User: How does a binder grip a surface that mixes charged side chains, greasy patches and the backbone of a strand? My target is an acylphosphatase from Bacteroidota, and my binder is a nanobody.

Target: MTALQITISGRVQGVGFRYYIFRAAQELRIKGIIKNLPDGKVYIEAEGDPQNIEIFLEKCREGPPLAYVTHIHITECLPSGYNDFRVAYGY

Starting nanobody: EVQLVESGGGLVQPGGSLRLSCAASGFNVRLWAIAWFRQAPGKEREGVSGIRTIDDSIYYADSVKGRFTISSDNAKNTVYLQMNSLRPEDTAVYYCARLVTNDLSTLTPEQVRYWGKGTLVTVSS

Predicted structure:
Amino acid sequence: MTALQITISGRVQGVGFRYYIFRAAQELRIKGIIKNLPDGKVYIEAEGDPQNIEIFLEKCREGPPLAYVTHIHITECLPSGYNDFRVAYGY
Amino acid sequence: EVQLVESGGGLVQPGGSLRLSCAASGFNVRLWAIAWFRQAPGKEREGVSGIRTIDDSIYYADSVKGRFTISSDNAKNTVYLQMNSLRPEDTAVYYCARLVTNDLSTLTPEQVRYWGKGTLVTVSS
């Protein structure tokens, strides 16, 4: 089990990013949460199998077609024990 | 299992060059922040250089800028440190490290999740 806090910078809001990542999380059995931040970044907490977490990071780097990722900040952390992957609204 | 294996250390004269290699296994170096630290005798480990290939970020400590170059070969899962214009004060054990965070603005030992075993570099006439 690997758990990450991920912050993604660039043109990543208003481009379908959260839905794109939600689908990737479902396919990769990643649990956690994704939300837009007030400063235009996207924040993710993700936990899952180490190999699937690496594939998930590749998805974060790619983004959907209209997105443009300029920076990805990650921090390894202890798992929070999420049961699903959720999209948080508001912001 | 995550492993980091350094090689390429040795004895070199001032003004000489060495290339250090850090062969990684158990993770993809492309996706994580990898850094070189060094520890001179009687001193604390200090950050030298770091690389984050996923967004093309590189950091150098002021003491090595212009002399050292960090790079990666993602196909070989290996990170390199090219050290040129070596000085006696560069003498240290050099450690490869994977960081718990990919913040490269400052490199401190507290950021390290996994350490390599180190490779000795001696710069002496």

Expert: It needs partners for the polar groups it buries and a close fit to the nonpolar ones. All structures and binding effects here are model predictions, with no assay behind them. Numbering is sequential along each chain, rather than by an antibody scheme.

The target offers helical Glu54, Leu57, Glu58 and Arg61, plus strand residues including Leu4 and His71 through Glu76. Initially the binder's CDR1 lies mainly against the helix, CDR2 reaches Arg61 and His71, and CDR3 follows the strand. Each step is compared with the baseline, the best design so far, and every swap is in the binder.

User: What does p.Asp55Ala+p.Asn102Gln do?

Expert: Computed binding goes down sharply, and the model cannot place the binder reliably. In CDR2, Asp55 hydrogen-bonds to target His71, which alanine's side chain cannot do. In CDR3, Asn102 bonds to the backbone of target Ile72 and Ile74. Either change could be responsible.

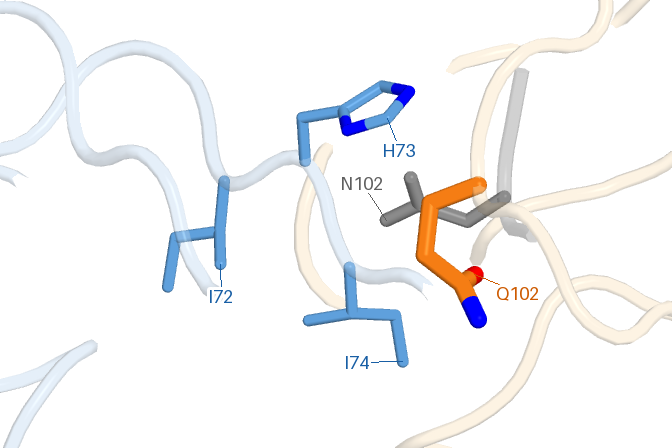
Here p.Asn102Gln is overlaid on the earlier pose near target Ile72, His73 and Ile74, with the old side chain gray, the new one orange and the target blue. Dashes in these pictures mark polar contacts in a single prediction; a bond that most other predictions lack is treated as absent in the text.

User: And p.Arg52Leu in CDR2?

Expert: It is expected to enhance affinity greatly, and becomes the baseline. Arginine only grazes target His71, and leucine has no lasting contact. Binder Asp55 gains a salt bridge to target Arg61, although Ile54 loses its backbone bond there. Removing a positive charge near Arg61 may favor this rearrangement.

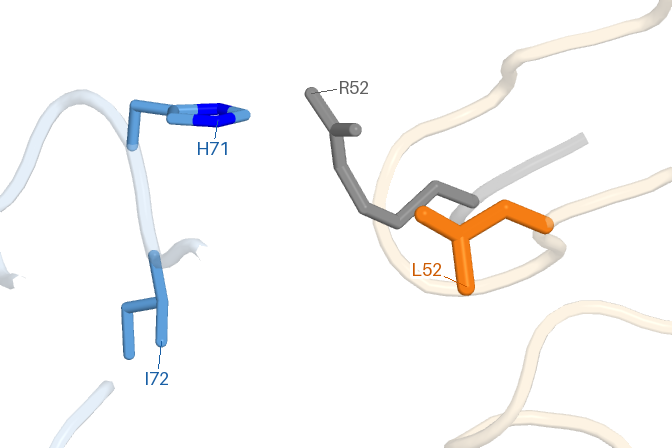
The swap p.Arg52Leu is shown with target His71 and Ile72.

User: What about p.Ile54Gly, also in CDR2?

Expert: This is a far poorer predicted binder. Isoleucine rests against target Arg61, while glycine hardly reaches it, and the Asp55 salt bridge disappears. Arginine's long hydrocarbon stem probably benefits from a nonpolar neighbor.

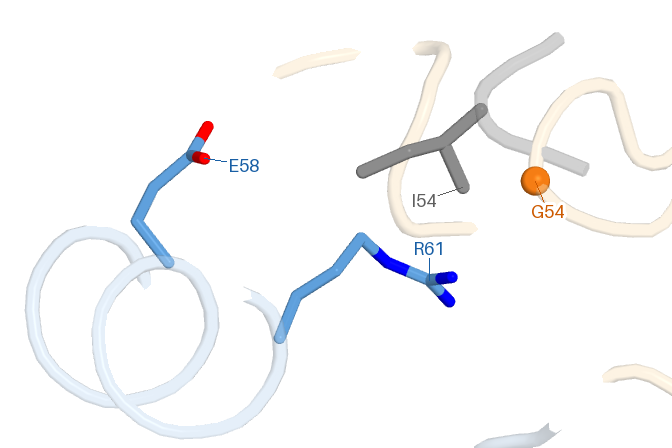
Target Glu58 and Arg61 appear beside p.Ile54Gly.

User: How does p.Leu31Tyr+p.Arg113Lys fare?

Expert: It is predicted to bind much more weakly. In CDR1, tyrosine keeps leucine's contact with target Glu54 and adds Leu57. In CDR3, lysine keeps the salt bridge to target Glu76 but loses arginine's packing there. The Asp55 bridge also goes, and the swaps' effects cannot be separated.

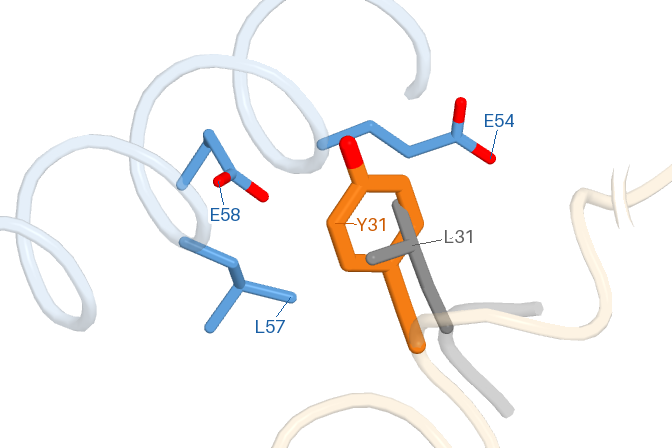
This view shows p.Leu31Tyr with target Glu54, Leu57 and Glu58.

User: And p.Ile54Leu?

Expert: On this baseline it is expected to hurt badly. Leucine keeps the contact with target Arg61, adds a backbone hydrogen bond to it and reaches Ile72, while the Asp55 salt bridge is lost. That loss may matter, but the contacts do not clearly explain so large a drop.

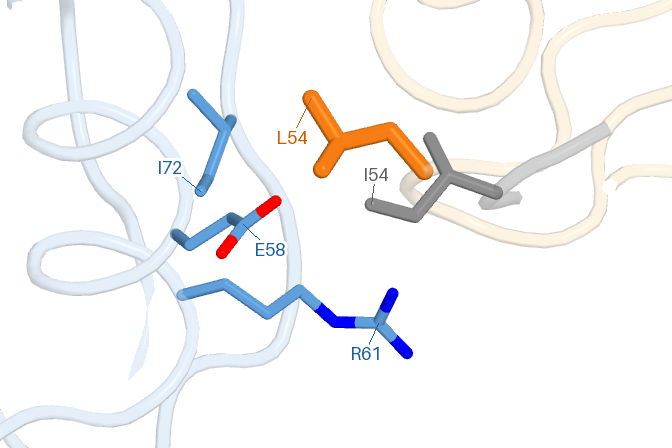
The swap p.Ile54Leu is drawn with target Glu58, Arg61 and Ile72.

User: What happens with p.Leu31Phe?

Expert: Computed binding goes down. The ring trades leucine's contact with target Glu54 for Leu57, Glu58, Arg61 and Ile74. However, binder Trp32 loses touch with target Glu76 and the Asp55 bridge breaks, suggesting that the extra bulk displaces its neighbors.

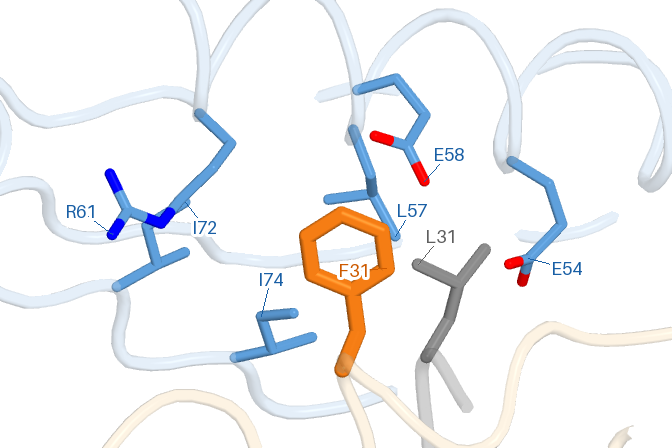
Target Glu54, Leu57, Glu58, Arg61 and Ile74 surround p.Leu31Phe.

User: And p.Leu31Met?

Expert: It is expected to reduce affinity greatly. Methionine shifts from target Glu54 to Leu57, the Asp55 bridge goes, and binder Arg30 ends up near the like charge of target Arg61. Leucine's compact, branched shape seems to matter beyond being nonpolar.

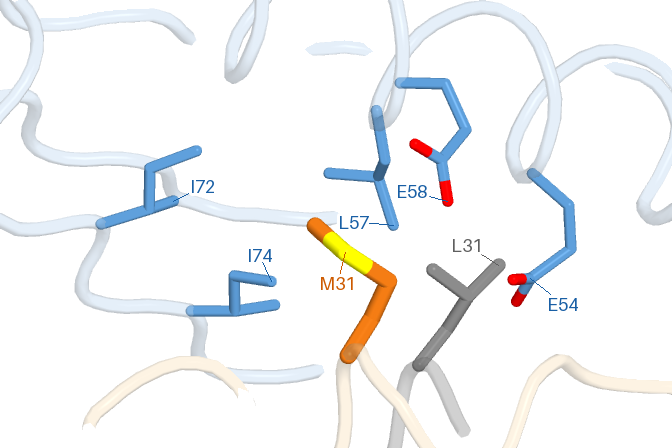
Here p.Leu31Met appears with target Glu54, Leu57 and Glu58.

User: What does p.Trp32Val do in CDR1?

Expert: It makes a much poorer predicted binder, with no dependable docking. Tryptophan lies against target Leu4, Ile74 and Glu76 while hydrogen-bonding to Glu54, linking strands and helix. Valine has neither that reach nor a side-chain donor, which probably explains the loss.

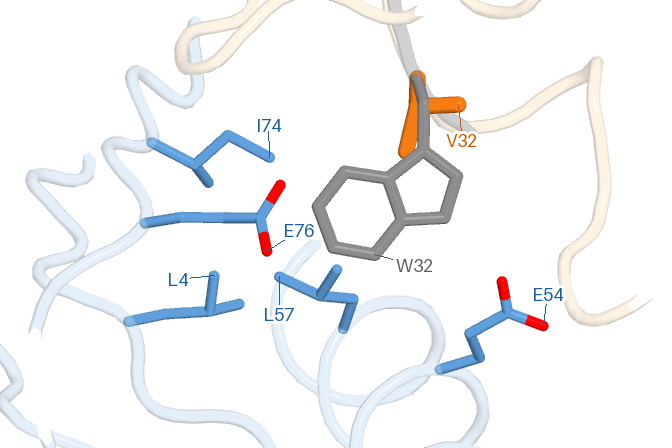
The swap p.Trp32Val is laid onto the earlier pose near target Leu4, Glu54, Ile74 and Glu76.

User: How about p.Asn102Gln alone?

Expert: Computed binding drops steeply, and the pose is uncertain. Asparagine nestles against target His73 and Ile74 and bonds to the backbone of Ile72 and Ile74. Glutamine has the same amide one carbon farther out, probably too far for those fixed partners. This swap could account for the first step's result by itself.

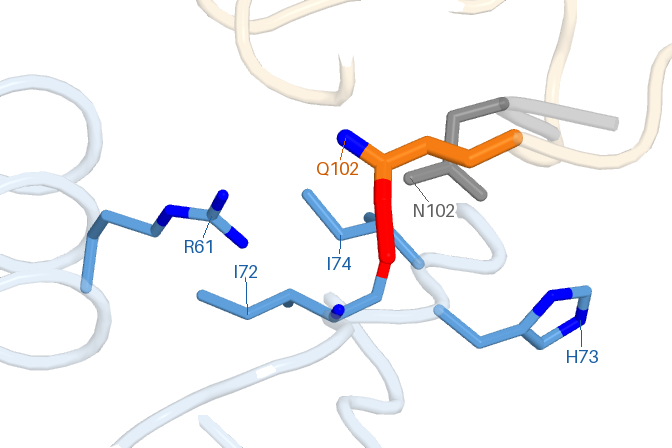
Target Ile72, His73 and Ile74 are drawn around p.Asn102Gln.

User: And p.Leu31Tyr+p.Arg98Lys?

Expert: The pair is expected to hurt severely, leaving no trustworthy pose. It replaces the leucine against target Glu54 and the CDR3 arginine that salt-bridges to target Glu76. Lysine keeps the charge but lacks arginine's flat bonding group. Neither swap is isolated.

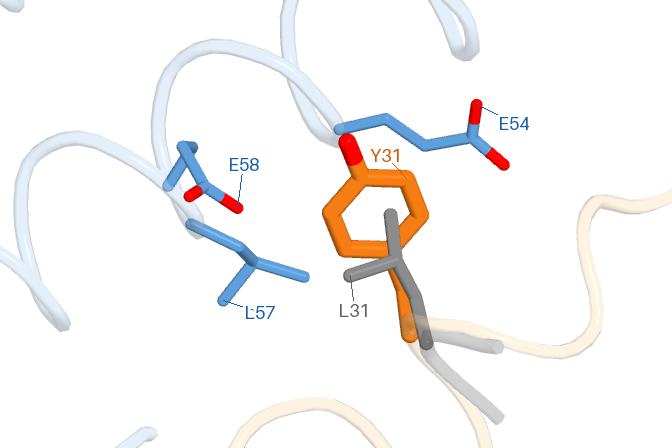
This close-up shows p.Leu31Tyr near target Glu54, Leu57 and Glu58.

User: What about p.Thr53Lys+p.Asp55Asn in CDR2?

Expert: This is a better predicted binder and the new baseline. Neither threonine nor lysine at 53 holds a steady target contact. Asn55 exchanges the Arg61 salt bridge for contact with target His71 and hydrogen bonds to His71 and the Ile72 backbone. Binder Ile54 also regains its backbone bond to Arg61. An amide can donate bonds that aspartate cannot, which may help, though Lys53 could share the credit.

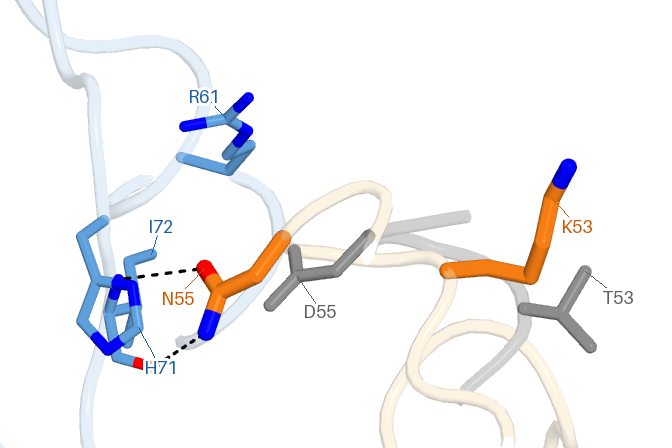
The swaps p.Thr53Lys+p.Asp55Asn are shown with target Arg61, His71 and Ile72.

User: And p.Ile54Leu+p.Ser57Thr?

Expert: Computed binding is about level, so the baseline stays. Leucine reproduces isoleucine's contacts with target Arg61 and Ile72. Binder position 57, in CDR2, has no persistent contact as either serine or threonine.

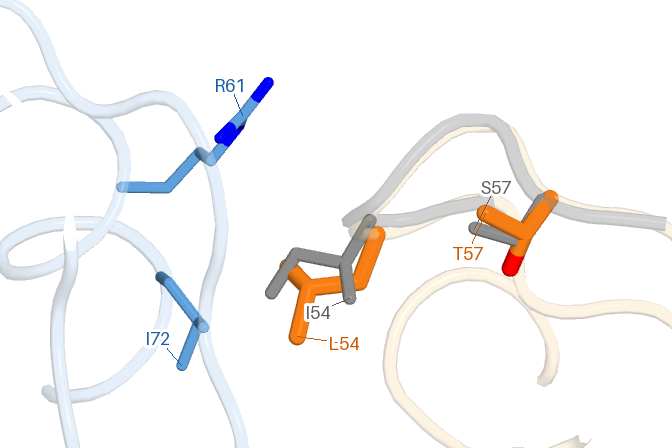
Target Arg61 and Ile72 accompany p.Ile54Leu+p.Ser57Thr.

User: How does p.Asn28Arg+p.Trp32His do in CDR1?

Expert: It is predicted to bind far more weakly. Arg28 retains asparagine's backbone bond to target Glu54. His32 also bonds to Glu54 but loses tryptophan's contacts with Leu4 and Glu76. The smaller ring is a plausible cause, although Arg28 may contribute.

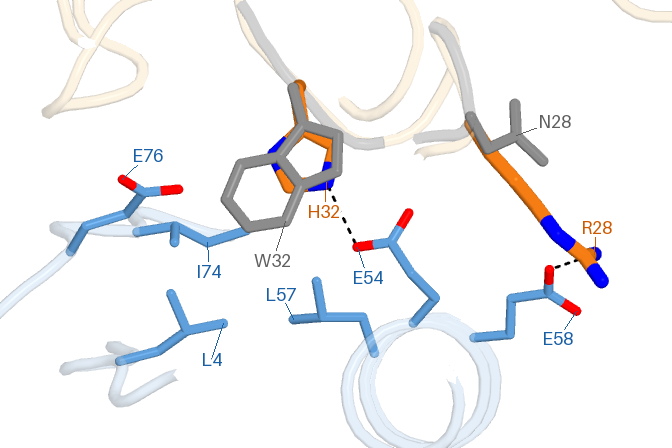
Here p.Asn28Arg+p.Trp32His appears with target Leu4, Glu54 and Glu76.

User: What about p.Ile54Leu alone on this baseline?

Expert: Predicted affinity is essentially unchanged, and the swap is not kept. Contacts with target Arg61 and Ile72 persist. Leucine's earlier penalty thus seems to depend on its neighbors, perhaps because there is now no Asp55 bridge to lose.

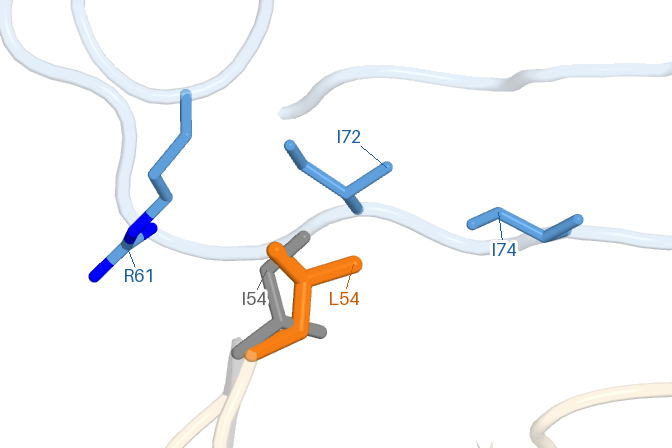
The swap p.Ile54Leu is shown beside target Arg61, Ile72 and Ile74.

User: And p.Leu31His+p.Arg113Glu?

Expert: Computed binding falls heavily, and no convincing complex emerges. Histidine puts a polar ring where leucine meets target Glu54 and Glu58. Glutamate replaces the salt bridge to target Glu76 with a likely repulsion. Either could be damaging.

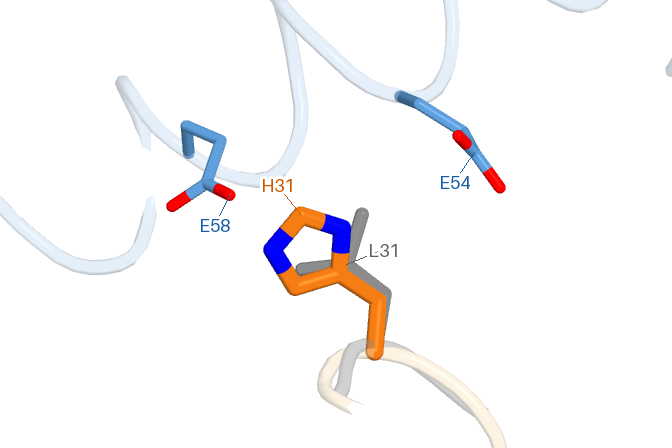
The swap p.Leu31His is overlaid on the earlier pose near target Glu54 and Glu58.

User: What does p.Ile54Tyr do?

Expert: It is expected to reduce affinity. Tyrosine still meets target Arg61 and Ile72, reaches Leu57 and Ile74, and bonds to the Leu57 backbone. But the backbone bond to Arg61 goes, as does binder Leu31's contact with target Glu58. The ring may be too bulky here.

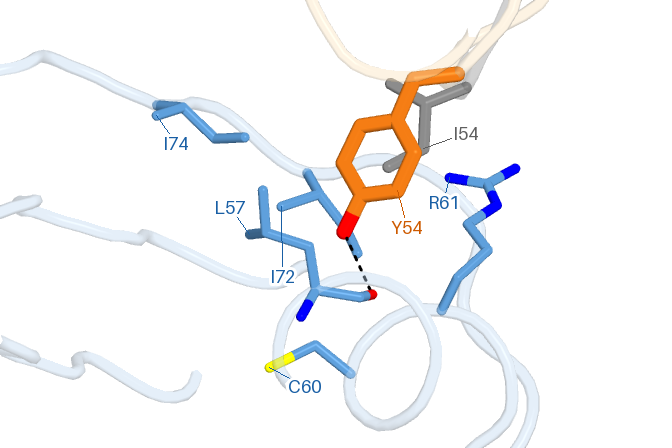
Target Leu57, Arg61, Ile72 and Ile74 surround p.Ile54Tyr.

User: How about p.Asn28Lys+p.Leu31Met?

Expert: The result is a much poorer predicted binder. Lys28 keeps the backbone bond to target Glu54 and also leans against it. Met31 keeps Glu58 but again leaves Glu54 for Leu57. Its earlier result alone makes methionine the likelier cause.

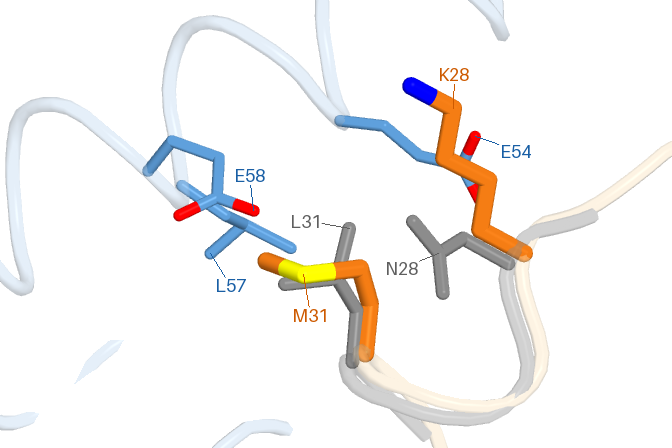
This view shows p.Asn28Lys+p.Leu31Met with target Glu54, Leu57 and Glu58.

User: And p.Val100Asp in CDR3?

Expert: It is expected to hurt greatly. The backbone pairing with target Glu76 survives, but a negative side chain now sits near that glutamate. Repulsion, or the cost of stripping water from the charge, is a reasonable explanation.

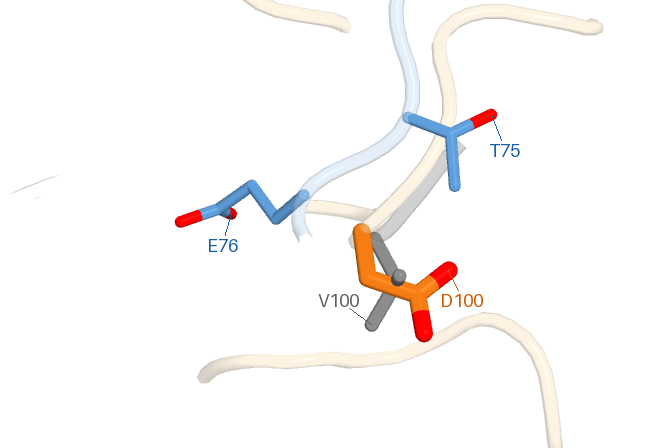
Target Thr75 and Glu76 are drawn beside p.Val100Asp.

User: What happens with p.Leu52Ala+p.Ile54Leu?

Expert: This design is predicted to bind more tightly and becomes the baseline. Position 52 still has no steady contact, and Leu54 preserves those with target Arg61 and Ile72. Binder Thr101 gains a bond to the target's Ile74 backbone but loses one to Thr75. Since Leu54 alone is neutral on the preceding baseline, the gain probably involves Ala52, though the contacts do not show how.

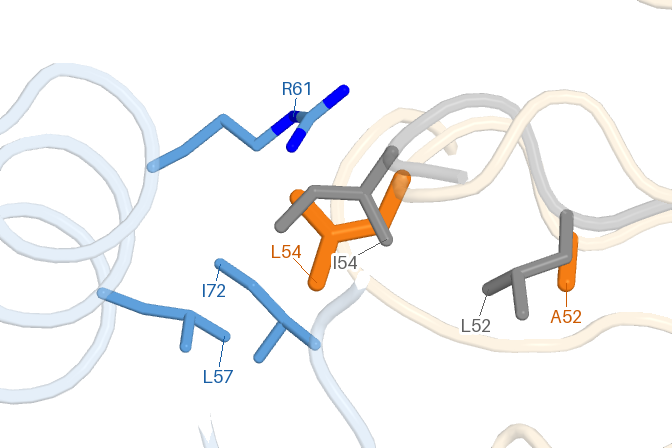
The swaps p.Leu52Ala+p.Ile54Leu are shown with target Leu57, Arg61 and Ile72.

User: Which design is best overall, and what does this target want?

Expert: The best carries p.Arg52Ala+p.Thr53Lys+p.Ile54Leu+p.Asp55Asn, all in CDR2. It is a far better predicted binder than the start, with a confidently modelled interface.

Final nanobody: EVQLVESGGGLVQPGGSLRLSCAASGFNVRLWAIAWFRQAPGKEREGVSGIAKLNDSIYYADSVKGRFTISSDNAKNTVYLQMNSLRPEDTAVYYCARLVTNDLSTLTPEQVRYWGKGTLVTVSS

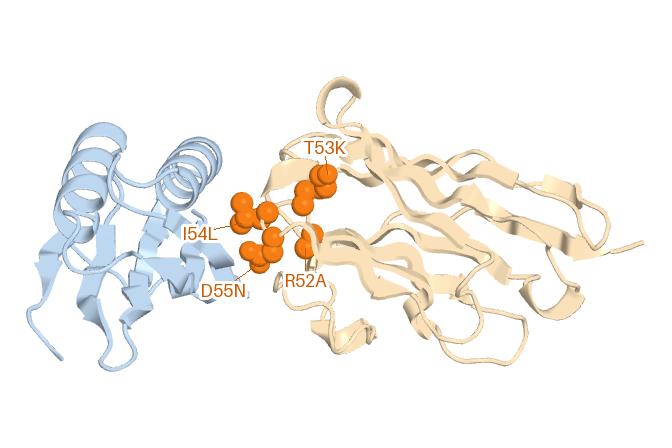
The whole final complex shows the target in pale blue, the binder in pale orange and the side chains that differ from the start as orange spheres.

The predictions favor keeping the binder's CDR1 and CDR3 anchors. Leu31 fits against target Glu54 and Glu58, with Arg30 salt-bridging to Glu58. Trp32 supplies a broad ring over target Leu4, Ile74 and Glu76 and a bond to Glu54. Val100, Thr101 and the short amide of Asn102 hydrogen-bond along the target strand. Arg98 and Arg113 pair with target Glu76, though neither is changed in isolation.

In CDR2, they favor a small or nonpolar residue over arginine at 52 and a branched aliphatic one at 54, against target Arg61 and Ile72, with leucine's suitability depending on its neighbors. Asn55, introduced alongside Lys53, suits target His71 and the Ile72 backbone.

They disfavor rings or methionine at binder position 31, a smaller side chain at 32, glycine or tyrosine at 54, a longer amide at 102, and negative charge near target Glu76.